Researcher: What are the starting sequences, and how does the binder sit?

Modeller: The target is a DUF427 domain-containing protein from an unclassified Marinomonas, possibly just one domain of it: MLKKAPGFIDNPLHKIVITPSNTTAKVSYEGHVIAMSSHLLILDEAGLSKVVYIPVKDIKMSLLAENQHKTYCPYKGHASYWSLMLEKKTIENLAWGYKSPFLECESLINHLAFYQNKVEIELIG

The starting design is an 84-residue minibinder: MEKLSLAEYEEIARLFEEGKDAEGVALLEERIGAFLRAVEALPDDDPPADHWRSNPDYPYEVLEKIRENPELAPSYLFLLRYPP

Computed backbone of the complex, before any changes:
Amino acid sequence: MLKKAPGFIDNPLHKIVITPSNTTAKVSYEGHVIAMSSHLLILDEAGLSKVVYIPVKDIKMSLLAENQHKTYCPYKGHASYWSLMLEKKTIENLAWGYKSPFLECESLINHLAFYQNKVEIELIG
Amino acid sequence: MEKLSLAEYEEIARLFEEGKDAEGVALLEERIGAFLRAVEALPDDDPPADHWRSNPDYPYEVLEKIRENPELAPSYLFLLRYPP
Repeated sequence: MLKKAPGFIDNPLHKIVITPSNTTAKVSYEGHVIAMSSHLLILDEAGLSKVVYIPVKDIKMSLLAENQHKTYCPYKGHASYWSLMLEKKTIENLAWGYKSPFLECESLINHLAFYQNKVEIELIG
Repeated sequence: MEKLSLAEYEEIARLFEEGKDAEGVALLEERIGAFLRAVEALPDDDPPADHWRSNPDYPYEVLEKIRENPELAPSYLFLLRYPP
């Protein structure tokens, strides 16, 4: 059972809206395709720039390795981080996700987001 | 590297509560600039610094939201304490 986010007690006007999208997202790094999906979640937090979340089933998880870095958001929960493992280089912490998000963000389960300055994210259609 | 401390958030929030919006914006902008410069000086293998290096525009987006809605400044300042 997912817990309610405590952050909304301190900031009840804080808004997170998560909306499904059928736009196709292609995530790549130097020509290596990491993910491709038409089943996106678009996170709009407090009117700030939107974040694209991609279902894990559409991500080449064999290219990624989870590390020990964790962060905490009082609205979304504890985030885990993944690095891209290429033959001769590692791109650290290029993706994050919430394994057990707070209830208000439960749809983020089994989705990852990517840092736009570490990967190329192309939206098609 | 630490984000803005709780005392710094309270000081900035108080300026907005007192109607000193220009001073609040100026102090916040100064603190964001100083914070990001300090982050750039940290080692490449520091994950908290890596987050802010990967989102250099985000604190300024928060600043712009505060500029548009100064009455909500404390709520927006809260976001600067927590990565994604």

Every structure and binding outcome here is computed rather than measured. The binder's loop from Pro47 to Asn55 lies against target His69, Tyr115 and Lys118. Its third helix meets target Gly47, Leu48 and Ser49, its fourth meets target Asn11, His14, Ala46 and Tyr75, and its tail ends against target Trp96. Each round alters the template, meaning the best design so far.

Researcher: What does P47H/H51F do to binding?

Modeller: Predicted binding becomes much weaker. In the template, binder loop residues Pro47 and His51 rest on target His69 and Tyr115 respectively, and His51 also hydrogen-bonds to that tyrosine. Phenylalanine cannot make that bond, which may matter, but the variant has no reliable placement from which to judge either change.

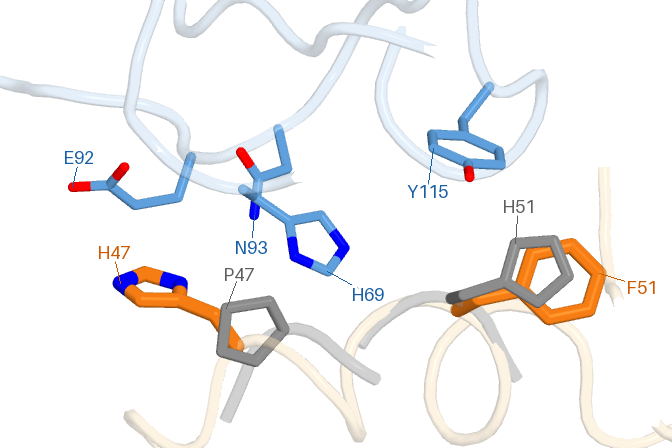
P47H/H51F near target His69, Asn93 and Tyr115, with old side chains gray, new ones orange and target residues blue. Throughout, dashed lines are the polar contacts of just the one model drawn; the text goes by what most predictions agree on, which may be fewer bonds.

Researcher: Can I order E71A/F78V and expect to keep binding?

Modeller: Yes, predicted binding improves, and this becomes the template. Binder loop position 71 has no steady contact either way. In the fourth helix, Phe78 lies against target Asn11 and Tyr75, whereas Val78 meets target Pro74 and Tyr75. Binder Ser75 now contacts target Asn11, and the backbone of binder Ser54 bonds to target Asn117. The smaller valine may let the helix settle closer, though neither change is tested alone.

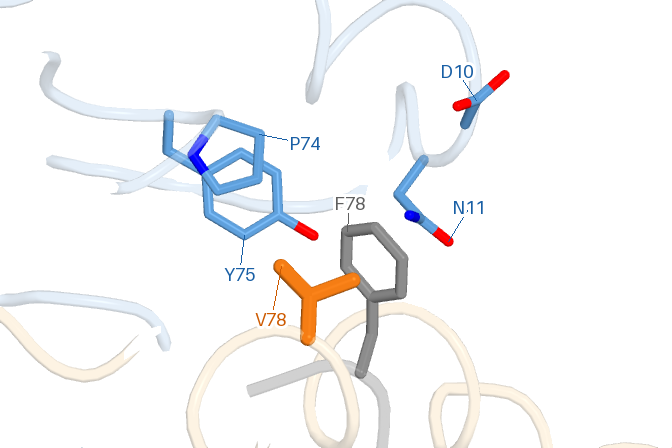
F78V beside target Asn11, Pro74 and Tyr75.

Researcher: Is D57W/L72Y a stronger binder, a weaker one, or no different?

Modeller: Weaker, by prediction, so the template stays. Binder Asp57, in the third helix, has no steady partner, and tryptophan there only grazes target Gln116. Binder loop residue 72 rests on target Leu13 as either leucine or tyrosine. The added rings gain little, but the contacts don't explain the drop.

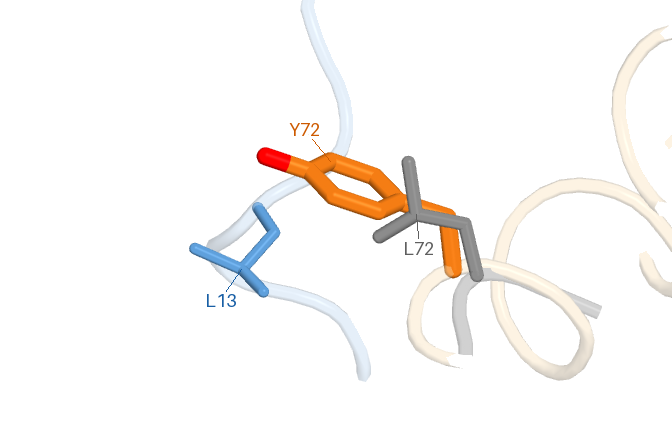
L72Y beside target Leu13.

Researcher: With A13F/E17R/L72Y, does the binder become more or less sticky?

Modeller: Less sticky in the model, and it is set aside. Positions 13 and 17, in the binder's first helix, have no steady target contact before or after. Tyr72 again replaces leucine against target Leu13. Its presence in both setbacks suggests that this aliphatic patch prefers leucine, without proving it.

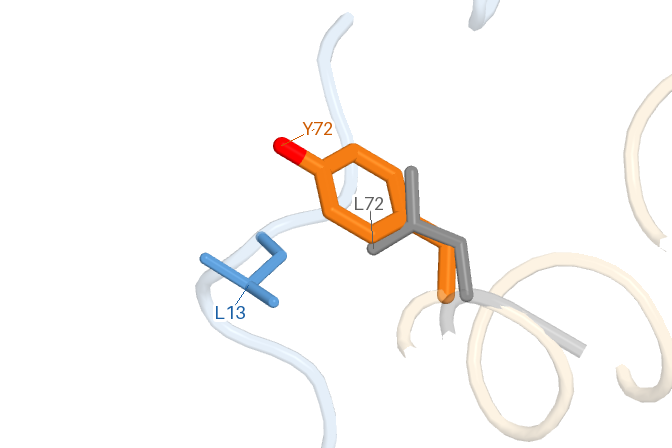
L72Y with target Leu13.

Researcher: What is your verdict on L72E/P84I?

Modeller: Very unfavourable; predicted binding falls sharply. Binder Glu72 scarcely reaches target Leu13, and its charge is a poor match for that greasy side chain. At the binder's tip, Ile84 keeps proline's contact with target Trp96 and leans on Tyr98, but its backbone bonds to target Lys76 instead of Tyr98. Binder Ser54 and Ser75 also lose backbone bonds. Neither change is kept.

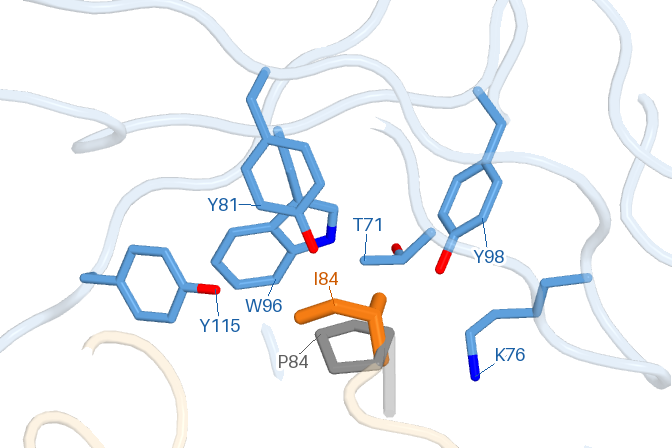
P84I among target Lys76, Trp96 and Tyr98.

Researcher: Does K65R/V78W tighten or loosen the complex?

Modeller: It greatly loosens the modelled complex, so the template stands. In the binder's third helix, Arg65 still lies on target Gly47 and Leu48 but lacks lysine's bond to the Gly47 backbone. Binder Trp78 touches target Pro74 and Tyr75 as valine does, yet binder Ser75 loses contacts with target Asn11, His14 and Tyr75. I suspect the large ring props the helix away, which would fit the earlier gain when phenylalanine gives way to valine.

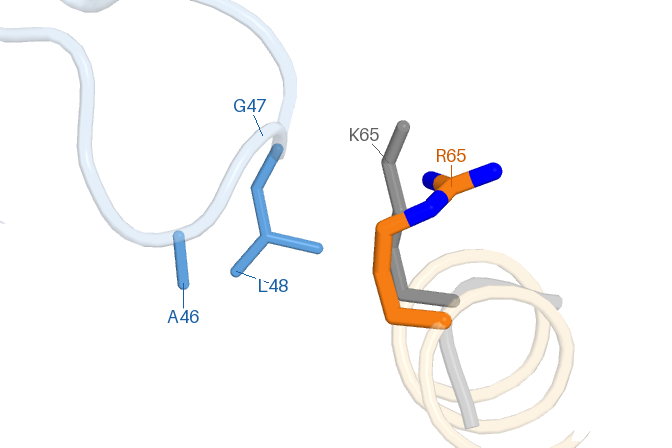
K65R beside target Ala46, Gly47 and Leu48.

Researcher: What consequence does S54Y/V62L have?

Modeller: Binding is predicted to become much weaker, and both are dropped. Binder Tyr54 keeps serine's contacts with target Tyr115 and Asn117 and adds Lys118, while binder position 62 stays on target Leu48. However, binder Asp50 loses its salt bridge to Lys118, and binder Pro47 and Asn55 lose their packing. The tyrosine may gain its contact by displacing the surrounding loop.

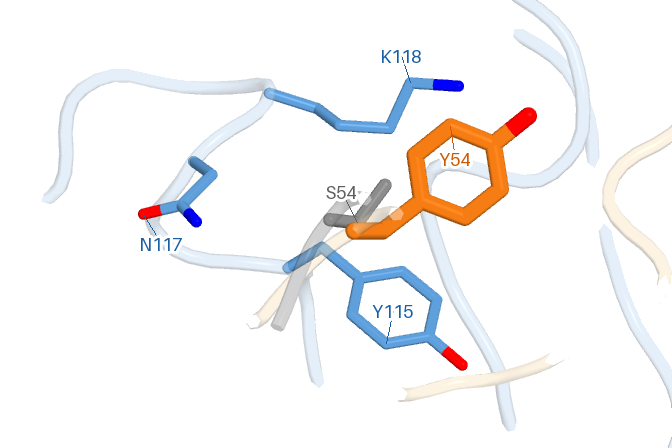
S54Y beside target Tyr115, Asn117 and Lys118.

Researcher: Could I order H51F/E61M/L79N without losing binding?

Modeller: No, predicted binding drops steeply. Binder Phe51 gives up histidine's hydrogen bond to target Tyr115 and hardly touches it. Met61, in the third helix, trades glutamate's bonds to target Ser49 for contact with Leu48. Asn79, in the fourth, also turns to Leu48, leaving leucine's place against target His14, Glu45 and Tyr75. Lost hydrogen bonds are a plausible cause, though the changes cannot be separated. The template stays.

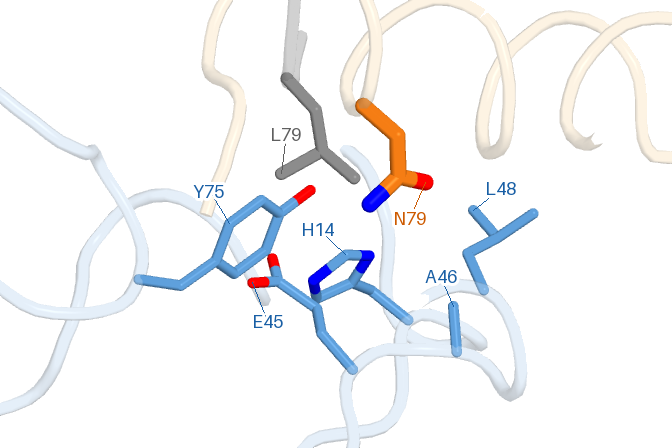
L79N among target His14, Glu45, Leu48 and Tyr75.

Researcher: Where does A13F/F35V/L79A belong: stronger, weaker or unchanged?

Modeller: Stronger, as computed, and all three changes enter the template. Binder positions 13 and 35, in the first and second helices, make no steady target contact. Ala79 only brushes target His14, Glu45 and Tyr75, where leucine packs fully.

The contacts shift elsewhere too. Binder Ala49 replaces Pro47 on target His69, binder Ser54 bonds to target Lys118 as the Asp50 salt bridge goes, and the binder's Pro84 backbone bonds to target Lys76. Binder Tyr58 leaves target Leu48. Less bulk at 79 may allow better seating, but the other changes could contribute through the binder's fold.

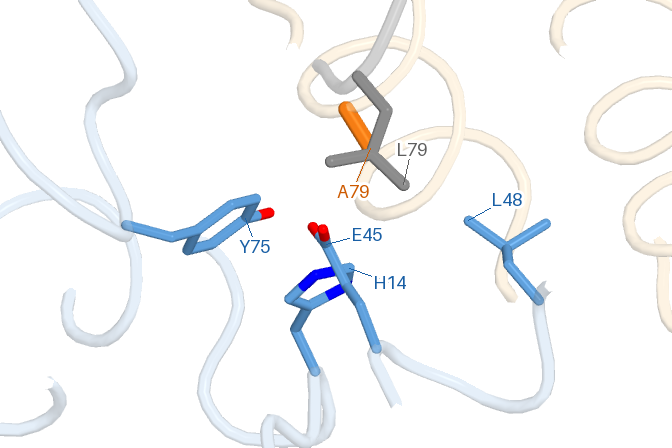
L79A facing target His14, Glu45 and Tyr75.

Researcher: Does P48A/A79R make it more or less sticky?

Modeller: Less sticky, the model says, so neither is kept. Binder Ala48 loses proline's faint touch on target Asn93. Arg79 fills the space by target His14 and Tyr75 and forms a salt bridge with Glu45, but it also comes near the like-charged target Lys76. Binder His51 lets go of target Tyr115 as well. Repulsion and crowding may outweigh the new salt bridge.

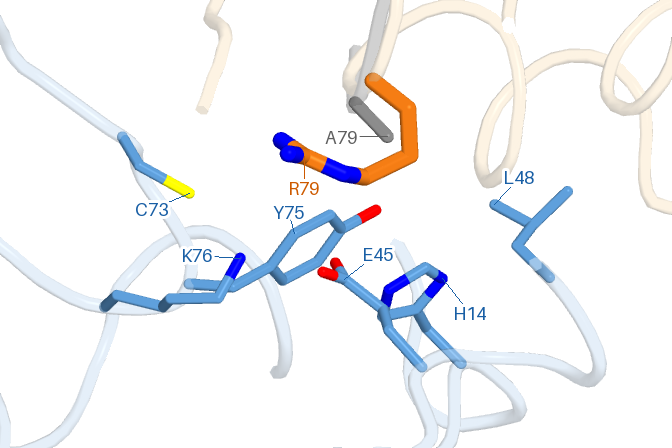
A79R among target His14, Glu45, Tyr75 and Lys76.

Researcher: How would you judge S54N/L72Q/P84K?

Modeller: Strongly unfavourable for predicted binding, leaving the template as it is. Binder Asn54 lacks serine's bond to target Lys118, and Gln72 retains little of leucine's hold on target Leu13. Binder Lys84 keeps proline's contacts and adds target Tyr81 and Tyr115. Those additions don't rescue the variant, perhaps because a polar residue again sits poorly at 72.

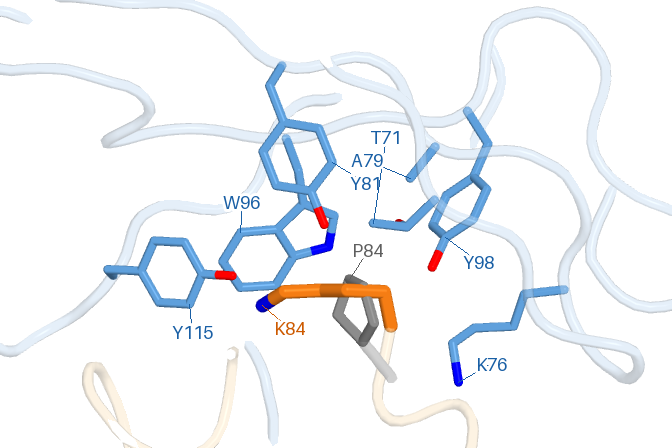
P84K among target Tyr81, Trp96, Tyr98 and Tyr115.

Researcher: Is the complex tighter or looser with V62F/P74S/P84A?

Modeller: Much looser in the prediction, and all are discarded. In the template, binder Val62 sits on target Leu48, binder Pro74 grazes target Asn11, and binder Pro84 lies on target Trp96. The variant finds no dependable binding position. Crowding at 62 or the loss of rigid prolines could be responsible, but no contacts are available to check.

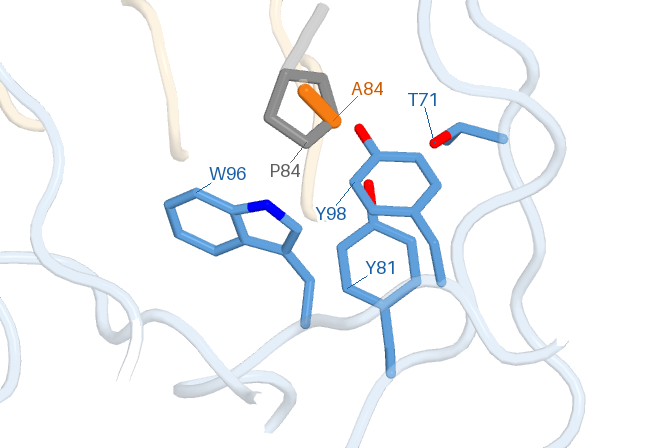
P84A near target Tyr81, Trp96 and Tyr98.

Researcher: What happens to binding with P48K/S54R/P74E?

Modeller: It is expected to weaken, so the template stays. Binder Lys48 has no steady partner, and Glu74 merely skims target Asn11, as proline does. Binder Arg54 reaches target Asn93 but loses serine's bond to Lys118, while binder Ala49 leaves target His69. Once more, a larger residue at 54 accompanies a disturbed loop, and here its positive charge may also suit that lysine poorly.

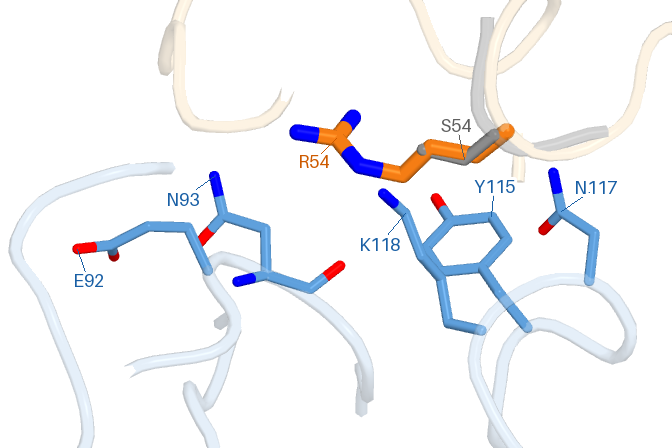
S54R among target Asn93, Tyr115, Asn117 and Lys118.

Researcher: Would binding survive if I ordered A49V/K65R?

Modeller: Yes, predicted binding holds about steady, though without a gain the template is unchanged. Binder Val49 keeps alanine's contact with target His69 and adds Asn93. Binder Arg65 stays on target Gly47 but loses the bond to its backbone and the contact with Leu48. Either both changes are mild or they offset each other. This makes Trp78 the likelier cause of the K65R/V78W result.

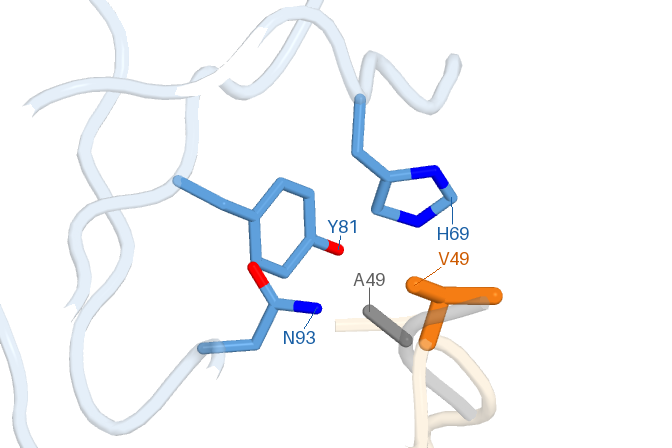
A49V beside target His69, Tyr81 and Asn93.

Researcher: Which bin does N55Q/S75K/Y82F go in: stronger, weaker or no change?

Modeller: Far weaker by prediction, and it is not carried forward. In the template, binder Asn55 rests on target Tyr115, and binder Tyr82 on target Tyr72 and Pro74. Binder Ser75 nestles against target Asn11 and His14, hydrogen-bonding to both and to Tyr75. A long lysine might not fit there, but the variant's placement is too uncertain to tell.

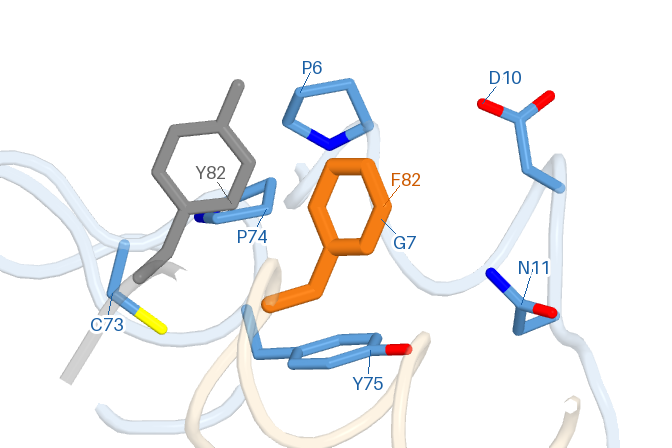
Y82F near target Cys73, Pro74 and Tyr75, with the variant laid onto the template's pose.

Researcher: Does stickiness rise or fall with R53H/E61L?

Modeller: It falls a long way in the model, so both are dropped. Binder His53 loses only arginine's light touch on target Asn117. Leucine at 61 cannot reproduce glutamate's bonds to the side chain and backbone of target Ser49, and finds no other partner. Binder His51 also loses its bond to target Tyr115. Together with the methionine variant, this suggests that 61 needs a good hydrogen-bond acceptor.

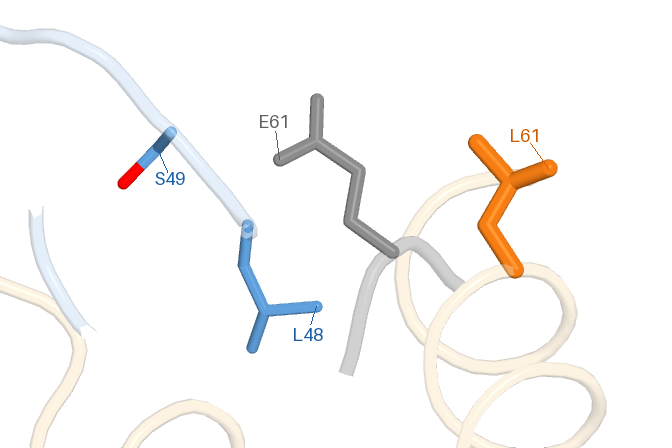
E61L beside target Leu48 and Ser49.

Researcher: And your verdict on S54Y/Y82A?

Modeller: Heavily unfavourable; predicted binding goes down and the template stays. Binder Tyr54 lies on target Tyr115 and Lys118 but forfeits serine's bonds to Asn117 and Lys118. In the binder's tail, Ala82 touches target Cys73 instead of Tyr72 and Pro74, and Pro83 takes up new contacts. Binder His51 again loses its bond. Both the loop and the tail appear to shift, so either change could be costly.

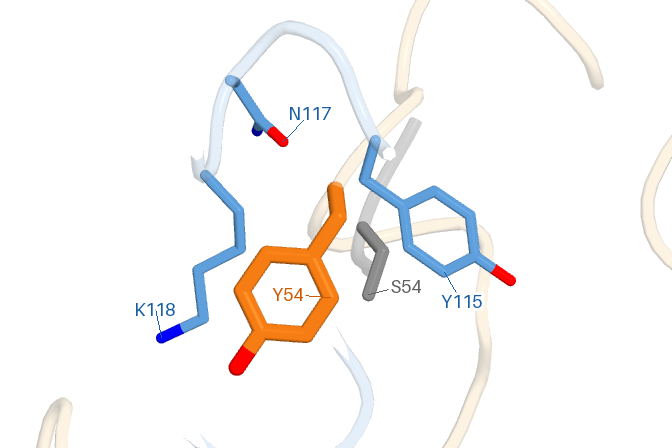
S54Y with target Tyr115, Asn117 and Lys118.

Researcher: Which design is best overall?

Modeller: The one carrying A13F/F35V/E71A/F78V/L79A, which has a confidently modelled interface and is predicted to bind far better than the start: MEKLSLAEYEEIFRLFEEGKDAEGVALLEERIGAVLRAVEALPDDDPPADHWRSNPDYPYEVLEKIRENPALAPSYLVALRYPP

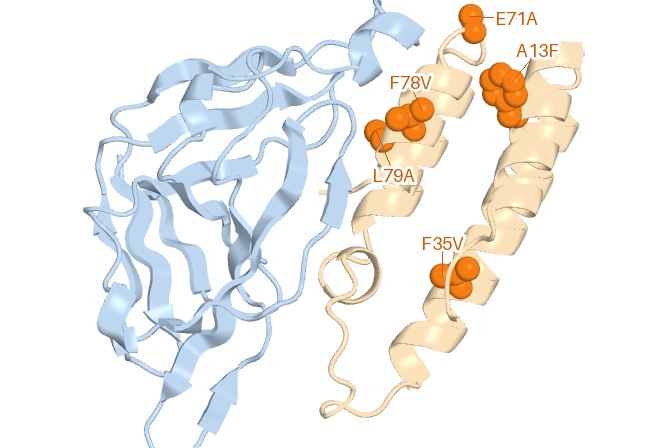
The whole final complex, with the target pale blue, the binder pale orange and side chains that differ from the start as orange spheres.

Researcher: What does this target want from a binder?

Modeller: The predictions favor small side chains on the binder's fourth helix: serine at 75 against target Asn11 and His14, valine at 78 against target Pro74 and Tyr75, and alanine at 79. They favor hydrogen bonding from binder His51 to target Tyr115, from a compact Ser54 to target Asn117 and Lys118, and from Glu61 to target Ser49. Binder Lys65 and Tyr76 bond to the target backbone at Gly47 and Ala46, although arginine at 65 seems tolerable alongside Val49.

For packing, they favor binder Leu72 on target Leu13, Val62 on target Leu48, Tyr82 on target Tyr72 and Pro74, and Pro84 on target Trp96. They disfavor bulk at binder positions 54, 78 and 79, polar groups at 72, and nonpolar replacements at 51 and 61. Because the changes all come in combinations, each preference is an inference, but a close fit with intact hydrogen bonds generally fares better than extra contacts from bigger side chains.